# Shaping a nanobody against a fungal cyanovirin-N domain

An isoleucine stands out in one loop of the target, a greasy side chain among mostly polar neighbours. The target is a cyanovirin-N domain-containing protein from Rhizoctonia solani, and the binder is a nanobody.

Target sequence: MRFTTIVTLSFITAAFGAPFAKRQEQLNGNVLFCTERDFAGVCARTPPTDGGCKGLNDIFNRNISSFQIEPEGAFVCVLWSDANCQGSNPGGWIRASIADLSVINFENTASSYQCKSA

Starting nanobody: QLQLVESGGGLVQAGGSMRLSCAASGTFRLPLVGWHRQAPGKQRELVARILKRNIDYDDSVKGRFTISRDNTKNTVYLQMNSLKVEDTAVYYCAAVDPREVVEEITYKYWGQGTQVTVSS

Modelled complex:
């Protein structure tokens, strides 16, 4: 006989009339993204905010081919095809280095990204 | 050491065409290159730039000028068609430093310029 324990976690945050939790804060570490594979071309390195959406500027918008979290595992990120963390994504959270974004079908595709504590 | 050398300038009649070249010496690829121009008494202005697949043109040259690159020669070109007298200027190529990690474009390397003169 098998017994399955189901643990249900429900979190409700009421935004109306309550202080927001979003006074936050750079995560510890950096994202690095570059216009060419293997972290070549033009690159940017910047600490992301926890939960914040960041748009890629003119030179990186739909023009990056590599993406990295420094150090590996410091946080997780997701890439988005459209501005404001909208559109499609590659189907998961990035935790490490992707030297060639074509391996997840996202080369030259990202317009924005967001990161969060792991 | 990085050097940029423009060539191809000269005198041309209005309505004519001219092709400028920007050759880079050195061991670094130049992922972001811009063509700029400065007419007498005016400030230098961006004309066209190329970064990988992204190309930008100033509105005054759209449809008439084409920027392109040949990575095997480390050279960037500006094809200028339907030239007007107001296109008369010294044309400069400029590049970013690929070793700098930047969010805002700063052109660090500049060529000496090549004169383009369009006569009516």
């Amino acid at each position: 006989m098998r017994f399955t324990t189901i643990v249900t976690l429900s979190f409700i945050t009421a935004a109306f009339g309550a202080p927001f939790a979003k006074r936050q804060e750079q995560l510890n570490g950096n994202v690095l993204f570059c216009t060419e594979r293997d972290f070549a071309g033009v690159c940017a390195r910047t600490p992301p905010t926890d939960g914040g959406c960041k748009g890629l500027n003119d030179i990186f918008n739909r023009n990056i081919s590599s993406f990295q979290i420094e150090p590996e595992g410091a946080f997780v990120c997701v890439l988005w095809s459209d501005a404001n963390c909208q559109g499609s994504n590659p189907g998961g959270w990035i935790r490490a280095s992707i030297a060639d974004l074509s391996v997840i079908n996202f080369e030259n595709t990202a317009s924005s990204y967001q990161c969060k504590s792991a | 050491q990085l050097q940029l050398v423009e060539s191809g300038g000269g005198l041309v009649q209005a309505g004519g065409s001219m092709r400028l070249s920007c050759a880079a010496s050195g061991t670094f690829r130049l992922p972001l290159v811009g063509w700029h121009r400065q007419a007498p008494g005016k400030q230098r202005e961006l004309v066209a730039r190329i970064l990988k697949r992204n190309i930008d043109y100033d509105d005054s040259v759209k449809g008439r000028f084409t920027i392109s690159r040949d990575n095997t020669k480390n050279t960037v070109y500006l094809q200028m068609n339907s030239l007007k007298v107001e296109d008369t200027a010294v044309y400069y190529c400029a590049a970013v430093d690929p070793r700098e990690v930047v969010e805002e474009i700063t052109y660090k390397y500049w060529g000496q310029g090549t004169q383009v003169t369009v006569s009516s």

All structures and effects here come from computation, and none has been checked by experiment. Numbering is sequential along each chain, not by an antibody scheme, and CDR1 to CDR3 are the nanobody's binding loops. Each mutant is made from, and compared with, the parent sequence, meaning the best design so far.

## Mutant 1

The starting nanobody has no reliable placement on the target, so its contacts are unknown. What happens with P31→Y in CDR1 and K52→M in CDR2?

Result: The pair is predicted to weaken binding and is dropped. Placement stays uncertain, and neither substitution can be blamed alone.

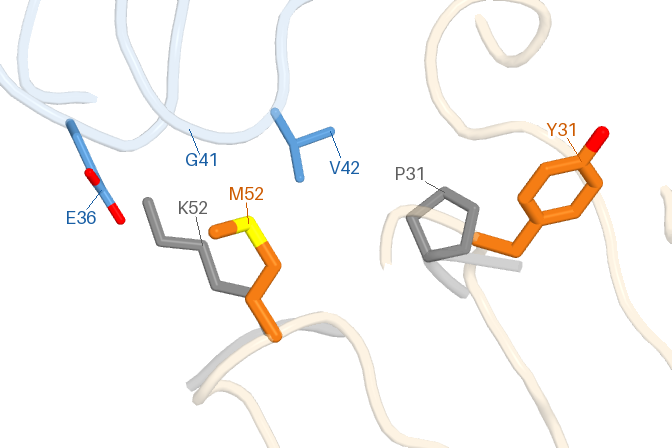
Binder P31→Y and K52→M near target E36, G41 and V42, with the old binder laid onto the new pose (old side chains gray, new orange, target residues blue). The close-ups each come from a single predicted structure, whose polar contacts are dashed; some don't hold up in repeat predictions, and the text doesn't count them.

## Mutant 2

Binder R49, in CDR2, has no assignable partner. What does trading its long, charged side chain for a small hydroxyl group, R49→S, do?

Result: Predicted binding weakens, so arginine stays. Without a dependable structure, no contact explains why.

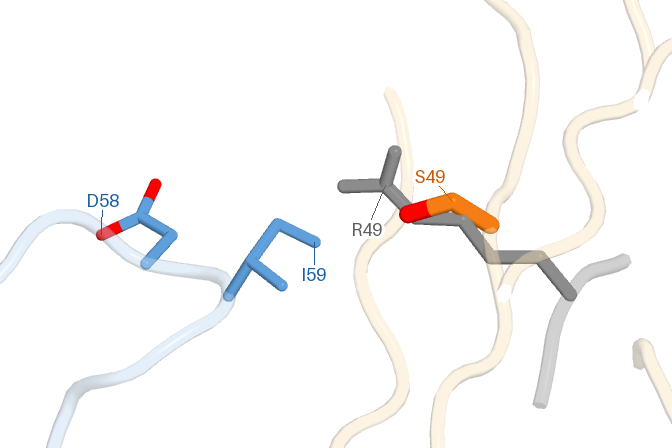
Binder R49→S beside target D58 and I59.

## Mutant 3

K52→Q removes a charge from CDR2 but keeps the position polar. With the lysine's partners unknown, how does this mutant fare?

Result: Glutamine is predicted to weaken binding and is set aside. The complex remains too uncertain to interpret.

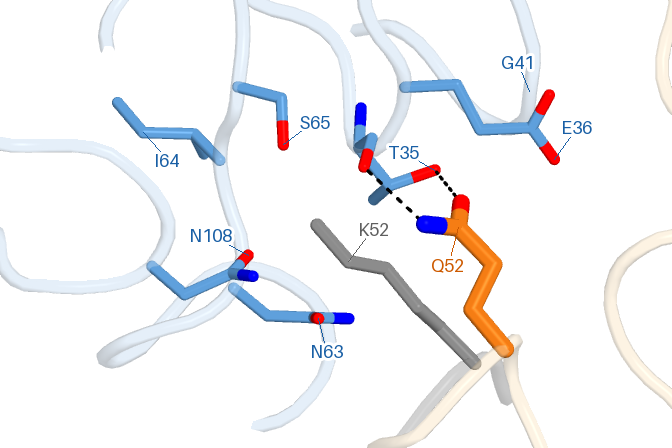
Binder K52→Q among target T35, N63, S65 and N108.

## Mutant 4

What if the same binder lysine gives way to a much shorter polar residue, K52→S?

Result: Weaker binding is again predicted, still without a clear placement. Lysine stays; its length or charge may matter, since neither glutamine nor serine matches it.

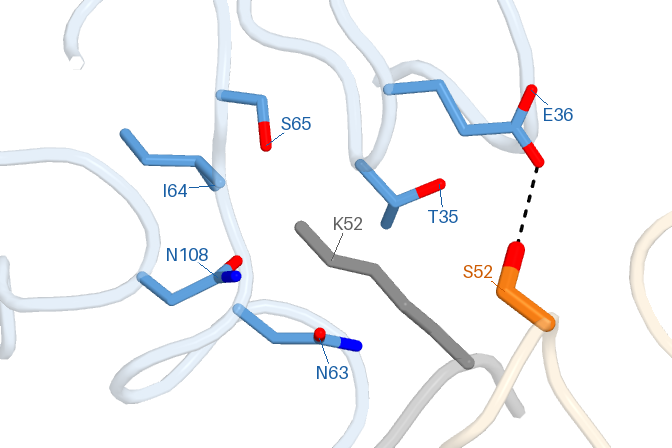
Binder K52→S among target T35, N63, S65 and N108.

## Mutant 5

Binder P31 constrains the CDR1 backbone and has no established contacts. What follows from P31→V?

Result: Valine is predicted to strengthen binding greatly, and this mutant becomes the parent sequence. The nanobody now takes a well-defined position, with its V31 against target G41 and V42. A compact nonpolar side chain probably suits that patch, and removing proline may also let the loop adjust.

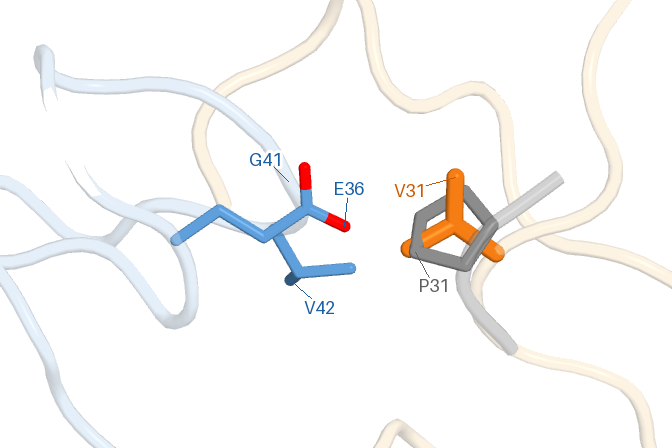
Binder P31→V near target E36, G41 and V42.

## Mutant 6

In the parent sequence, R29 of CDR1 forms a salt bridge with target E36. What is the effect of R29→T?

Result: Computed binding weakens sharply, and the placement becomes uncertain again. Threonine is short and neutral, so losing the charge pair is the likely cause. Arginine is retained.

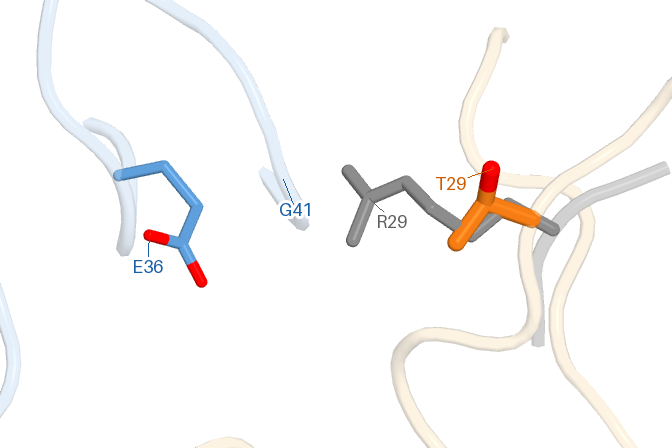
Binder R29→T beside target E36 and G41.

## Mutant 7

Binder L32, in CDR1, rests against target I59. How does an aromatic ring, L32→F, compare?

Result: It is predicted to weaken binding, and leucine stays. The ring touches target T35, V42 and I59, while binder L51 gains contact with target D58, and binder V96 with target I59. However, binder R29 loses its salt bridge and binder V31 leaves its patch. The bulk seems to displace CDR1, costing more than the new contacts repay.

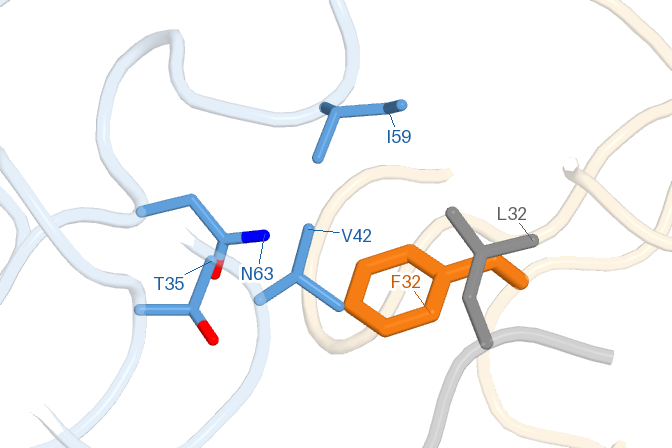
Binder L32→F among target T35, V42, I59 and N63.

## Mutant 8

In CDR3, V101 lies against target C43, A44 and R45, and binder V102 shares a backbone-to-backbone hydrogen bond with that cysteine. What do V101→Y and V102→Y do together?

Result: They are predicted to strengthen binding, and both enter the parent sequence. Binder Y101 contacts target L32, C43 and R45, while binder Y102 keeps the backbone bond and adds packing against target V42. The rings probably cover this strand and its surroundings more fully, though their separate contributions are unknown.

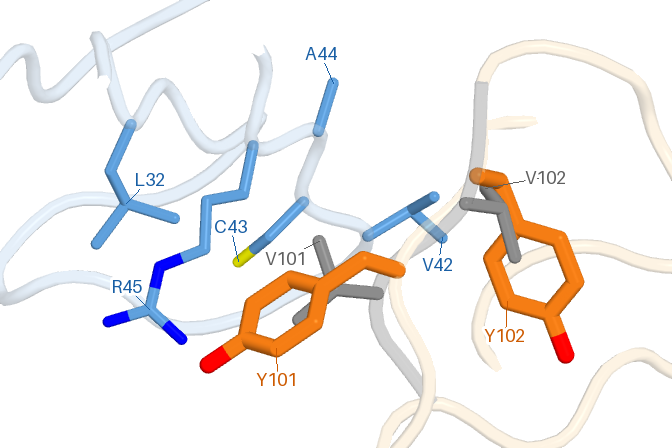
Binder V101→Y and V102→Y with target L32, V42, C43, A44 and R45.

## Mutant 9

Binder Y101 touches target L32, C43 and the positively charged R45. What happens with an acid there, Y101→D?

Result: Modelled binding weakens, so tyrosine remains. Aspartate forms a salt bridge with target R45 and touches target C43 and A44, but misses target L32. Binder Y102 also loses its packing, and binder R53 its hydrogen bonds to target R62 and N63. The charge pair apparently cannot replace the ring's broad surface.

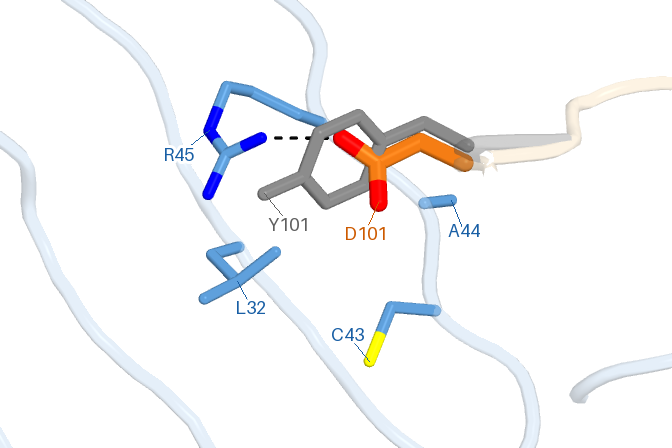
Binder Y101→D with target L32, C43, A44 and R45.

## Mutant 10

Binder R53, in CDR2, hydrogen-bonds to the backbones of target R62 and N108 and leans on the latter, while its own backbone bonds to target N63. What does R53→H change?

Result: Histidine is predicted to weaken binding and is not kept. It preserves the bond to target R62 and the packing against N108, but not the other bonds, and binder N54 loses its bond to the backbone of target N61. Histidine probably lacks the reach and donor groups to span this site.

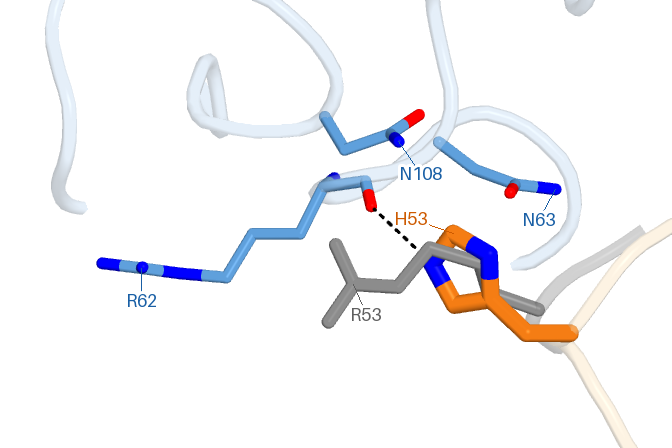
Binder R53→H near target R62, N63 and N108.

## Mutant 11

Next to that arginine, binder N54 hydrogen-bonds to the backbones of target D58 and N61 and touches target N63. How do R53→S and N54→Y fare together?

Result: The prediction is weaker binding, and both are discarded. Serine makes no lasting contact, and tyrosine meets target I59 without the asparagine's bonds. Binder L51 loses its bond to target N63, and binder K52 its packing against target T35 and N63. A disrupted polar network is plausible, but neither substitution is isolated.

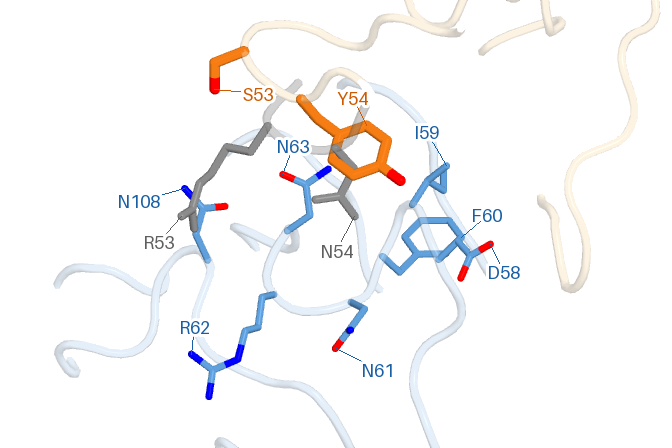
Binder R53→S and N54→Y with target D58 through N63 and N108.

## Mutant 12

Binder V31 sits against target G41 and V42. What comes of enlarging it with V31→Y?

Result: Binding is predicted to weaken greatly, and the nanobody can no longer be placed reliably. The patch may have too little room for a tyrosine ring, which would also fit mutant 1. Valine stays.

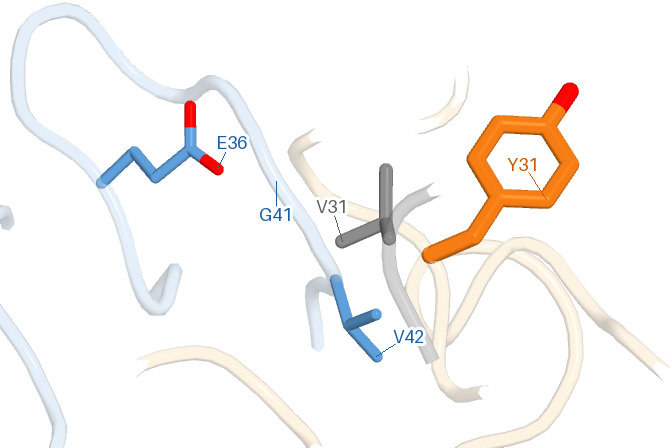
Binder V31→Y, laid onto the parent's pose, near target E36, G41 and V42.

## Mutant 13

Binder L51, in CDR2, contacts target T35, V42 and I59, and its backbone bonds to target N63. Does switching to an isomer, L51→I, matter?

Result: Isoleucine is predicted to strengthen binding and joins the parent sequence. Its partners are the same, so contacts alone do not explain the gain. Branching nearer the backbone may improve the fit or steady the loop.

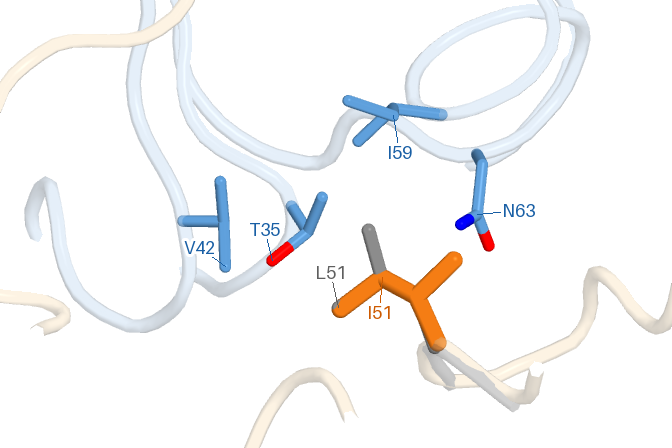
Binder L51→I among target T35, V42, I59 and N63.

## Mutant 14

Binder R53 still engages target R62, N63 and N108. What happens when R53→G removes its side chain?

Result: A large weakening of binding is predicted, so arginine remains. Glycine only grazes target N63, and even the bond made through the binder's backbone disappears. Added flexibility probably compounds the loss of the side chain.

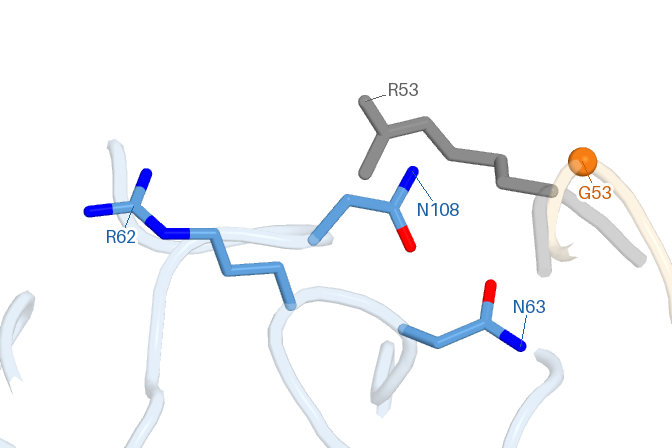
Binder R53→G near target R62, N63 and N108.

## Mutant 15

Binder K52 lies against target T35 and N63, hydrogen-bonds to their backbones, and also bonds to target S65 and N108. What does K52→R, which keeps the charge, do?

Result: It is predicted to weaken binding severely, and lysine stays. Arginine keeps the other partners but loses target N63, and neighbouring binder R53 loses its bonds to target R62, N63 and N108. The broader head group probably disturbs a close fit, suggesting that shape matters as well as charge.

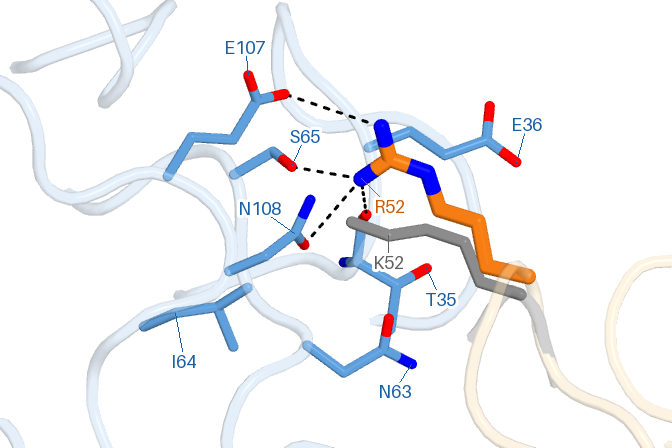
Binder K52→R among target T35, N63, S65 and N108.

## Mutant 16

Binder I51 touches target T35, V42 and I59, with a backbone bond to target N63. What does trimming one carbon, I51→V, bring?

Result: Predicted binding strengthens, and valine is carried forward. It gives up target T35 but keeps the rest, and binder R49 now meets target I59. Valine branches near the backbone like isoleucine, and its smaller size may let neighbours settle closer.

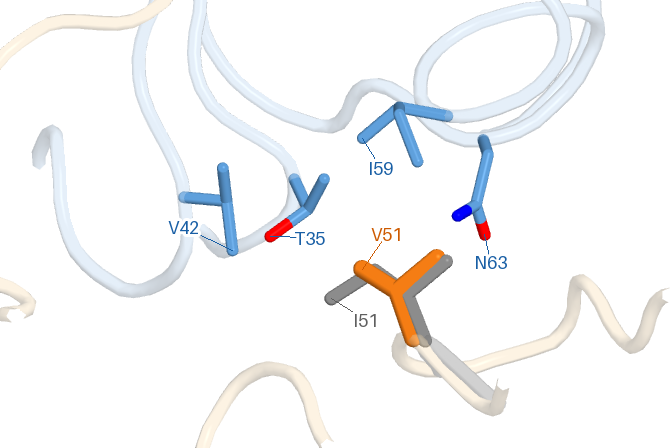
Binder I51→V among target T35, V42, I59 and N63.

## What the target wants from a binder

The best design is mutant 16, carrying P31→V, L51→V, V101→Y and V102→Y. It is predicted to bind far more strongly than the starting nanobody, through a confidently modelled interface.

Final sequence: QLQLVESGGGLVQAGGSMRLSCAASGTFRLVLVGWHRQAPGKQRELVARIVKRNIDYDDSVKGRFTISRDNTKNTVYLQMNSLKVEDTAVYYCAAVDPREYYEEITYKYWGQGTQVTVSS

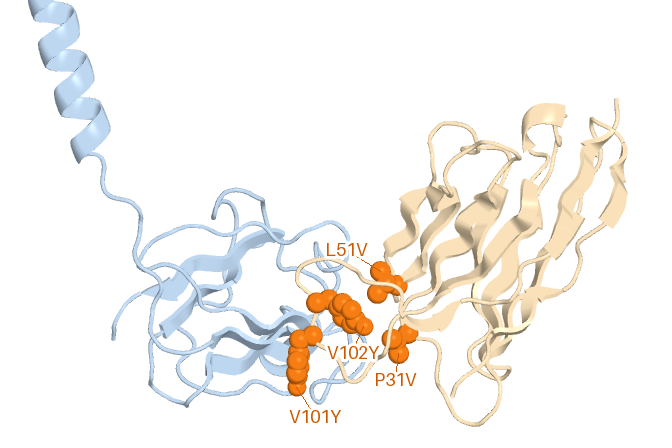
The final complex, with the target pale blue, the binder pale orange and side chains that differ from the start as orange spheres.

Around target G41, V42 and I59, the predictions favor modest aliphatic side chains: valine at binder positions 31 and 51, and leucine at 32. Binder R49 and I105 add packing against target I59. Along the target strand bearing C43 and R45, they favor the tyrosine pair at binder positions 101 and 102, although the latter retains only its backbone bond in the final model.

Among polar residues, they favor binder R29 opposite target E36, and binder K52, R53 and N54, whose hydrogen-bond donors reach the target backbone around N63. Binder E103 bonds to target T46 and N57, and binder D56 sits near the like charge of target D58, but neither position is varied here.

The predictions argue against aromatic bulk at binder positions 31 and 32, aspartate at 101, shortening the arginines at 29, 49 and 53, and replacing the lysine at 52, even with arginine.